The target, a transcription factor zinc-finger domain-containing protein from an Omnitrophica bacterium: MMKHKLNCPKCSHPLDVAIEGECEVDVCPSCRGIWVDLAEEKEVLQIQPQVFSVDELRKLRSVYEPLGKTEPARYVPCPLCHEMMNRRVWGKHSGVVVDKCSKHGTWYDEGEIEKIREYISVGGIEFEKLRLTERGLNDVNSKLVTEIGRVDRKIDSAYMRARLFSLMGF

The starting design, a 77-residue minibinder: SELVRLFREKIRLYELRLRALETQLAFLLREIRRKRARGDDGGAAEDEEKVARASAEIYRTRQARERTRRALRAALQ

In silico complex, binder last:
Amino acid sequence: MMKHKLNCPKCSHPLDVAIEGECEVDVCPSCRGIWVDLAEEKEVLQIQPQVFSVDELRKLRSVYEPLGKTEPARYVPCPLCHEMMNRRVWGKHSGVVVDKCSKHGTWYDEGEIEKIREYISVGGIEFEKLRLTERGLNDVNSKLVTEIGRVDRKIDSAYMRARLFSLMGF
Amino acid sequence: SELVRLFREKIRLYELRLRALETQLAFLLREIRRKRARGDDGGAAEDEEKVARASAEIYRTRQARERTRRALRAALQ
């Protein structure tokens, strides 16, 4: 939209725009990390086998001399809004930790997109649909609350009948 | 009696709910350990908030079960 001049959140080097298919991504020529906009994330992660061709990655490296590598901070700022991003495991069980801005996108270190694609290709998303998920447990809890409500209504009815019976017996 | 059966049914439903909540709590605590071991502190912090909510619900459910147990005892007299 407006941030044409994004910088790598880890090494401050200007990011280069790269195109793979119909997706634009921003690549750091120094650390080879990749910024993917929120709107493009779903499509980029489903492209196989790689987001970029080997030739595109080679071109980016051949144009830029690395500025030196800085050890990554535990938390790094979003390239667009500069708020500290959250480190999250992609999915629930992929084993790949990414840096995510909930509003703008995700930063992937070198090689992480390929690892996530592999996780997806071997049914990792289907694994996360196991019935003992957090959503499944919330479902069980919700159903039990509903059942308790039904029993409470029956108890209220039973009290009303018992009160009427007592009044009639006197 | 009808009230005795209903109170027993309600107590059983609370016991099932406590089992579900305690299972959810155990799952969240395991996920927090895994997330922190992998450096996913943001995901762990979200799960810690859910732990606090589940713990509060467990406490309230135990209190409600005890109130129902007292009502059952009164109905048996």

The site was a mostly helical stretch of the target running from Phe127 to Arg161, with the binder's first helix lying along it. Target Leu137, Leu144, Ile148, Val151, Ile155 and Tyr159 offered a hydrophobic strip, bordered by charged residues such as Glu134, Asp152 and Arg161. All structures and binding outcomes here were computational estimates, and none was measured.

The first trial changed lysine 10 to methionine and glutamate 46 to methionine. The variant was predicted to bind far more weakly than the parent sequence, at this point the starting design. Binder Lys10 had formed a salt bridge with target Asp152, while Glu46 had no lasting contact. The variant could not be placed reliably on the target. Losing the charge pair is the likelier cause, though the edits were not separated.

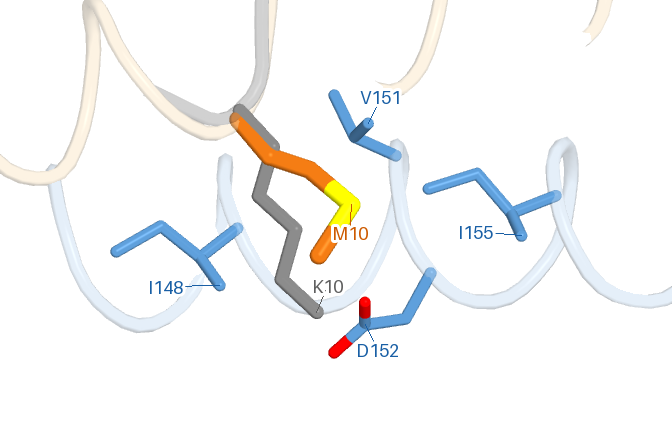
Lysine 10 to methionine, overlaid on the earlier pose near target Asp152, with the old side chain gray, the new one orange and target residues blue. The close-ups each come from a single predicted structure, whose polar contacts are dashed; the description keeps to bonds found in a majority of the models.

Next came leucine 6 to threonine with aspartate 40 to glutamine. The predictions left the parent sequence as the better binder. Its Leu6 had rested against target Val151, Lys154 and Ile155, whereas Asp40 sat in a loop with no regular contact. Again no dependable pose emerged. Threonine is shorter, more polar and less suited to a helix, so it plausibly covered that patch poorly.

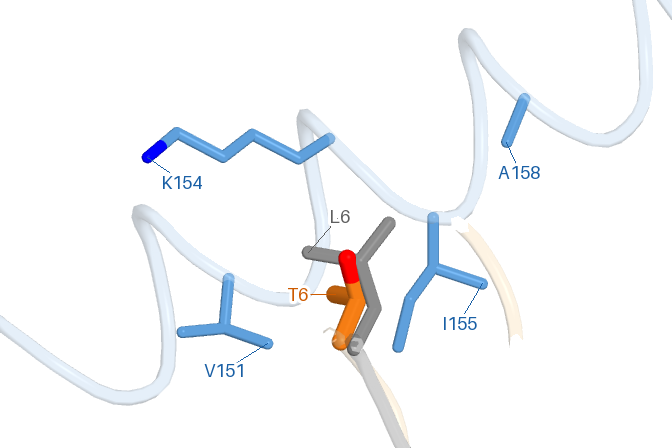
Leucine 6 to threonine, overlaid on the earlier pose beside target Val151, Lys154 and Ile155.

The third trial paired tyrosine 14 to leucine with alanine 20 to aspartate. In the modelling, this variant looked likely to bind less tightly than the parent sequence. Binder Leu14 met target Ile148 as the tyrosine had. Ala20 had only grazed target Leu137, Val140, Asn141 and Leu144, and the aspartate now pressed against Val140, probably an uncomfortable neighbour for a charge. The binder shifted, its Lys10 packing against target Asp152 and its Lys50 losing a salt bridge to target Glu134.

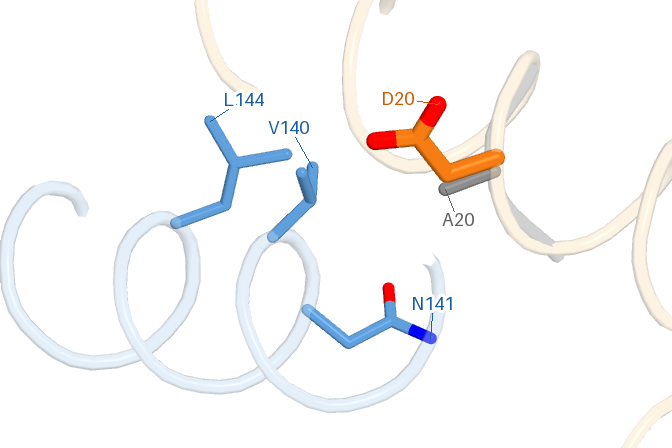
Alanine 20 to aspartate near target Val140, Asn141 and Leu144, with the old binder overlaid on the new pose.

Leucine 3 to phenylalanine was tried with leucine 25 to arginine. This variant was predicted to bind better, and it became the parent sequence. Binder Phe3 kept the leucine's partners, target Ala158 and Tyr159, while position 25 had no persistent contact before or after. As the pose adjusted, binder Gln24 gained a hydrogen bond to target Asn141 and binder Phe27 settled against target Leu137. A broad ring may suit the surface beside Tyr159, but the credit belonged to the pair.

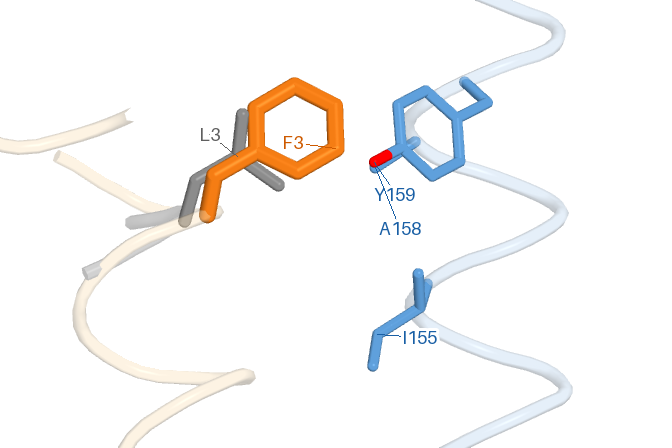
Leucine 3 to phenylalanine beside target Ala158 and Tyr159, with the old binder overlaid on the new pose.

The fifth trial made phenylalanine 3 to alanine and leucine 16 to isoleucine. The parent sequence was expected to remain much the better binder. Its Phe3 had covered target Ala158 and Tyr159, and its Leu16 had met target Leu144; the variant had no trustworthy pose. Alanine removes nearly all of the side chain, and isoleucine branches close to the backbone, so either could have loosened the fit.

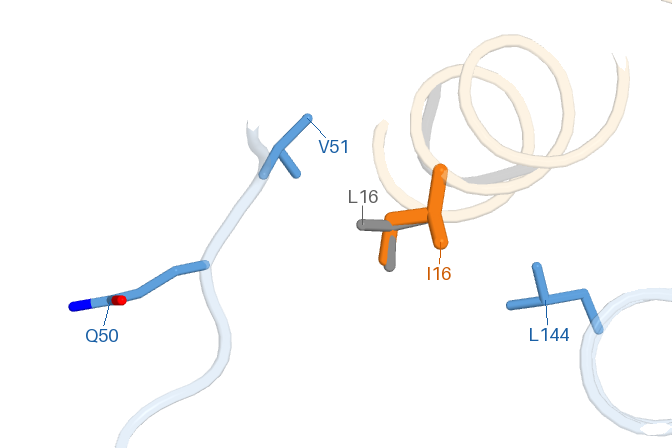
Leucine 16 to isoleucine, overlaid on the earlier pose near target Gln50, Val51 and Leu144.

Leucine 16 to tyrosine followed, with lysine 50 to asparagine. Weaker binding than the parent sequence was the computed result. Binder Tyr16 still reached target Leu144, but on the second helix Asn50 lost both the packing and the salt bridge that lysine had made with target Glu134. The binder moved, its Phe27 also leaving Glu134 while its Arg17 gained a hydrogen bond to target Asn141. The short, neutral asparagine may explain the decline, although the bulkier tyrosine could have contributed.

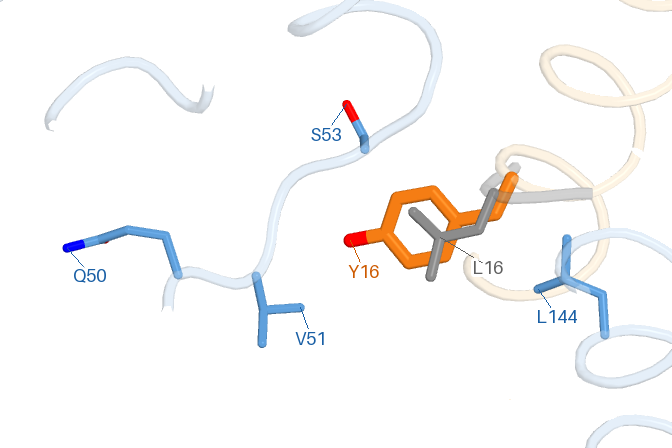
Leucine 16 to tyrosine among target Gln50, Val51, Ser53 and Leu144.

The seventh trial combined phenylalanine 27 to tryptophan with leucine 28 to alanine. The variant was predicted to bind about equally well, and the parent sequence was kept. Binder Phe27 had lain against target Glu134 and Leu137, whereas in the shifted pose tryptophan only brushed target Leu132 and Leu137. Binder Ala28 gave up the leucine's faint touch on Glu134. Thinner contacts at no clear cost suggested that close packing of a ring at 27 was dispensable.

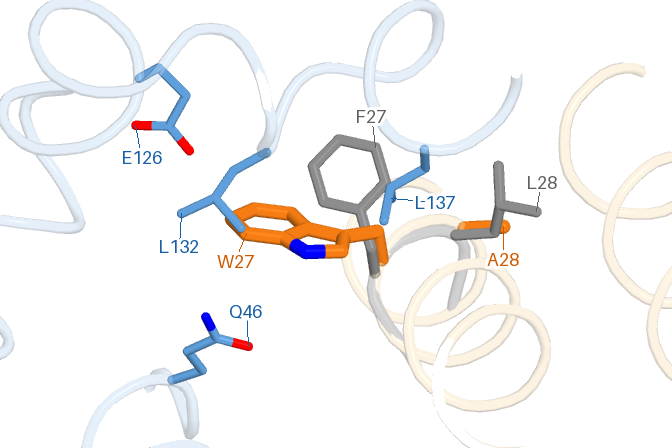
Phenylalanine 27 to tryptophan and leucine 28 to alanine near target Leu132 and Leu137, with the old binder overlaid on the new pose.

Glutamine 24 to leucine came with phenylalanine 27 to leucine. In the predictions the parent sequence was outperformed, and both edits were carried forward. Binder Gln24 had touched target Leu137 and hydrogen-bonded to Asn138 and Asn141. Leucine gave up those bonds and lay against Glu134 and Leu137, while binder Leu27 moved from those two residues to target Thr133 as the pose changed. Exposed hydrogen bonds compete with water, so nonpolar packing may have been worth more here.

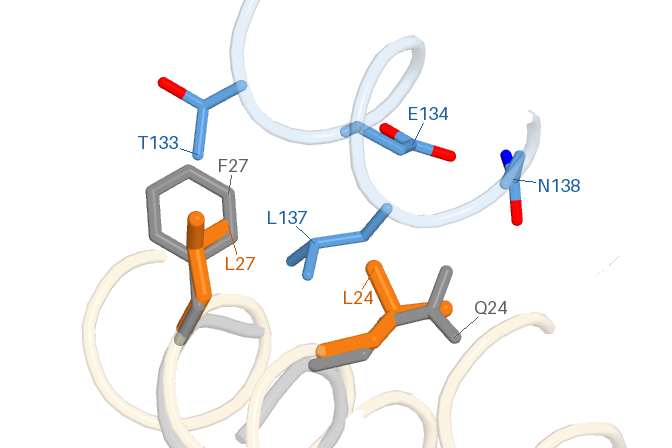
Glutamine 24 to leucine and phenylalanine 27 to leucine by target Thr133, Glu134, Leu137 and Asn138, with the old binder overlaid on the new pose.

The ninth trial changed leucine 13 to histidine and leucine 16 to glutamate. This variant looked likely, by computation, to bind far less tightly than the parent sequence. The partners were unchanged: target Glu147 and Ile148 for position 13, and target Leu144 for 16. The pose slid, however, and binder Lys50 stopped packing against target Glu134. Polar groups now lay on the hydrophobic strip, where they presumably shed water for little return.

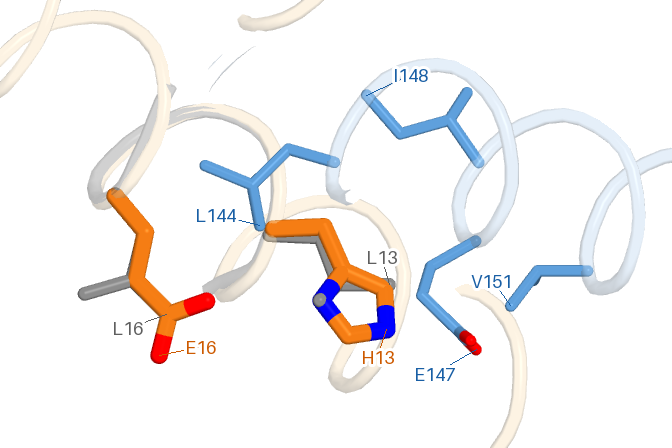
Leucine 13 to histidine and leucine 16 to glutamate against target Leu144, Glu147 and Ile148, with the old binder overlaid on the new pose.

Arginine 17 to tyrosine was then combined with leucine 24 to methionine. The variant was predicted to bind worse than the parent sequence. Binder Tyr17 kept the arginine's contacts with target Leu144 and Val145 and added Asn141 and Ile148. Met24 held target Leu137 but exchanged Glu134 for Asn138, and in the altered pose binder Leu21 lost target Asn141. The contacts did not readily explain the decline.

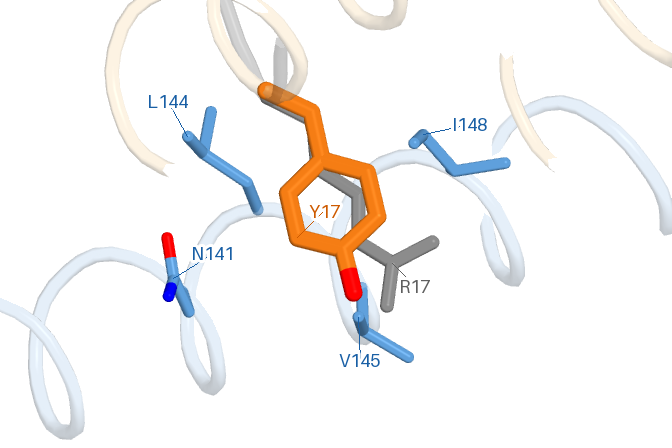
Arginine 17 to tyrosine among target Asn141, Leu144, Val145 and Ile148, with the old binder overlaid on the new pose.

The eleventh trial made leucine 13 to glutamate and arginine 38 to asparagine. The parent sequence stayed far ahead in predicted binding, and the variant could not be positioned with confidence. Binder Arg38 had made no sustained contact, so suspicion fell on position 13. Glutamate there would put a charge against target Ile148 and could also repel target Glu147, both former partners of the leucine.

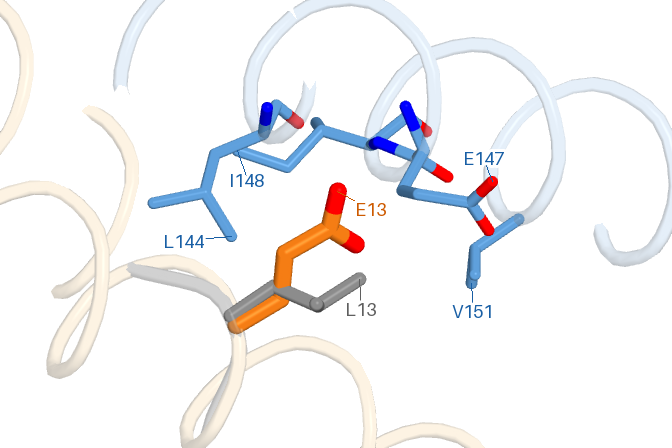
Leucine 13 to glutamate, overlaid on the earlier pose near target Glu147 and Ile148.

Phenylalanine 7 to tyrosine was tried with leucine 13 to glutamine. The modelling pointed to much weaker binding than the parent sequence. The pose moved, though binder Tyr7 kept target Ile155 and added a hydrogen bond to target Tyr159, and Gln13 still met target Glu147 and Ile148. Histidine, glutamate and glutamine at 13 had now each accompanied a large drop. None was tested singly, but together they implied that polarity itself, charged or not, was unwelcome there.

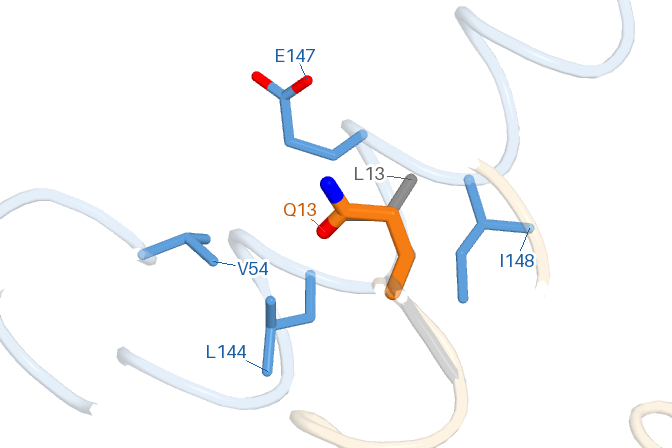
Leucine 13 to glutamine near target Leu144, Glu147 and Ile148, with the old binder overlaid on the new pose.

The thirteenth trial joined tyrosine 14 to leucine with threonine 23 to glutamine. The variant was predicted to bind better and became the parent sequence. Binder Leu14 again preserved the contact with target Ile148. Thr23 had touched only target Leu137, whereas in the adjusted pose the longer glutamine also reached target Phe127, plausibly extending the interface. Leu14 had now appeared in both a gain and a loss, which suggested that its companion edits mattered more.

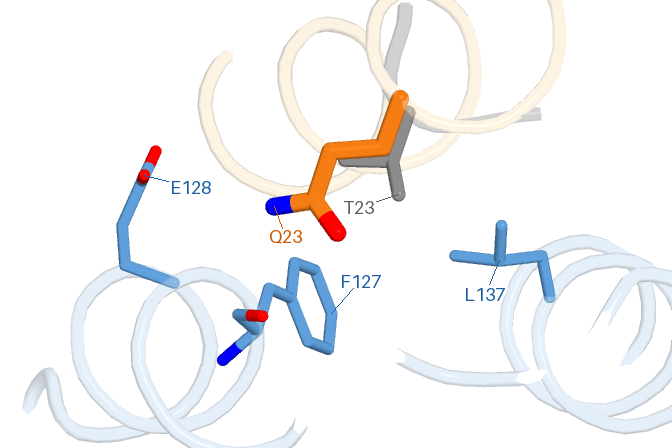
Threonine 23 to glutamine by target Phe127 and Leu137, with the old binder overlaid on the new pose.

Leucine 21 to isoleucine came next, with leucine 24 to valine. The parent sequence was computed to be the better binder by a wide margin. Binder Ile21 only skimmed target Asn141, where leucine had packed, and Val24 kept target Leu137 but lost Glu134. The binder shifted, with Lys10 packing against target Asp152 and Arg17 against target Ile148. Both new side chains branch near the backbone, which probably cost reach and some helix stability.

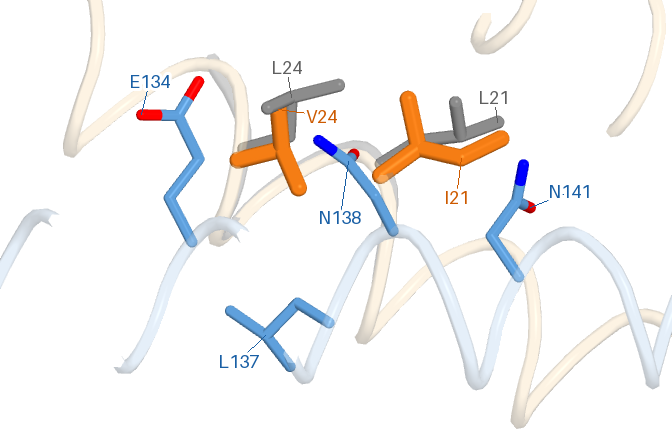
Leucine 21 to isoleucine and leucine 24 to valine near target Glu134, Leu137 and Asn141, with the old binder overlaid on the new pose.

The fifteenth trial changed glutamate 2 to aspartate and leucine 24 to aspartate. This variant was expected to bind far less tightly than the parent sequence. Binder Asp2 retained the salt bridge to target Arg161, but Asp24 no longer held target Glu134 or Leu137, and binder Leu27 left target Thr133 as the pose moved. A short acid seems ill suited to a spot between a leucine and another acid.

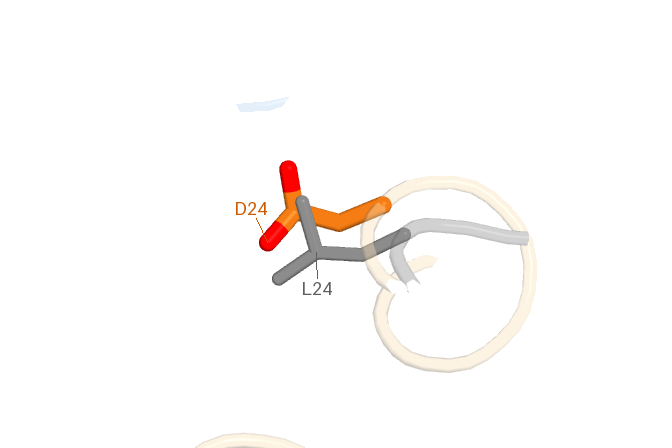
Leucine 24 to aspartate, with the old binder overlaid on the new pose and no target residue close enough to draw.

The best design overall came from the thirteenth trial and carried Phe3, Leu14, Gln23, Leu24, Arg25 and Leu27. It was predicted to bind far better than the starting design, with a confidently modelled interface.

Its sequence: SEFVRLFREKIRLLELRLRALEQLRALLLREIRRKRARGDDGGAAEDEEKVARASAEIYRTRQARERTRRALRAALQ

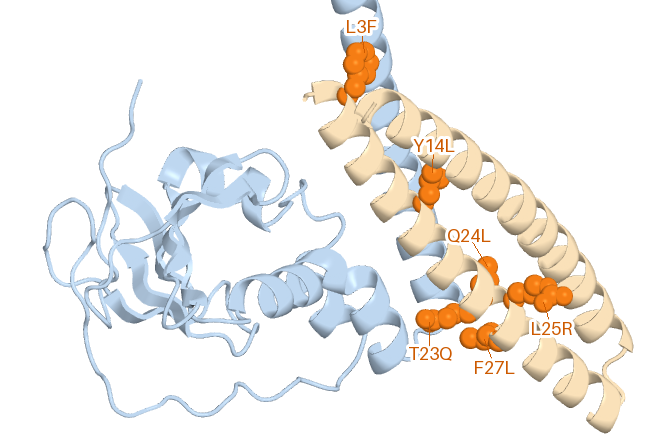
The final complex, with the target pale blue, the binder pale orange and side chains that differ from the start as orange spheres.

Allowing that every edit came in a pair, the predictions favored a helix with a continuous hydrophobic face. That meant phenylalanine at binder position 3 against target Ala158 and Tyr159, Leu6 and Phe7 against target Ile155, Leu13 against target Ile148, and Leu16 against target Leu144. Further along, they favored Leu21 by target Asn141, a long side chain such as glutamine at 23 reaching target Phe127, and leucine at 24 spanning target Glu134 and Leu137. Binder positions 14 and 27 seemed more tolerant.

The favored designs also kept binder Arg17 across target Leu144 and Val145, along with three salt bridges: binder Glu2 to target Arg161, Lys10 to target Asp152, and Lys50 to target Glu134. The predictions argued against removing those lysines, putting polar residues at 13, or placing acids at 16, 20 or 24. They also disfavored trading the interface leucines for threonine, valine or isoleucine, which suggests that shape mattered as well as hydrophobicity.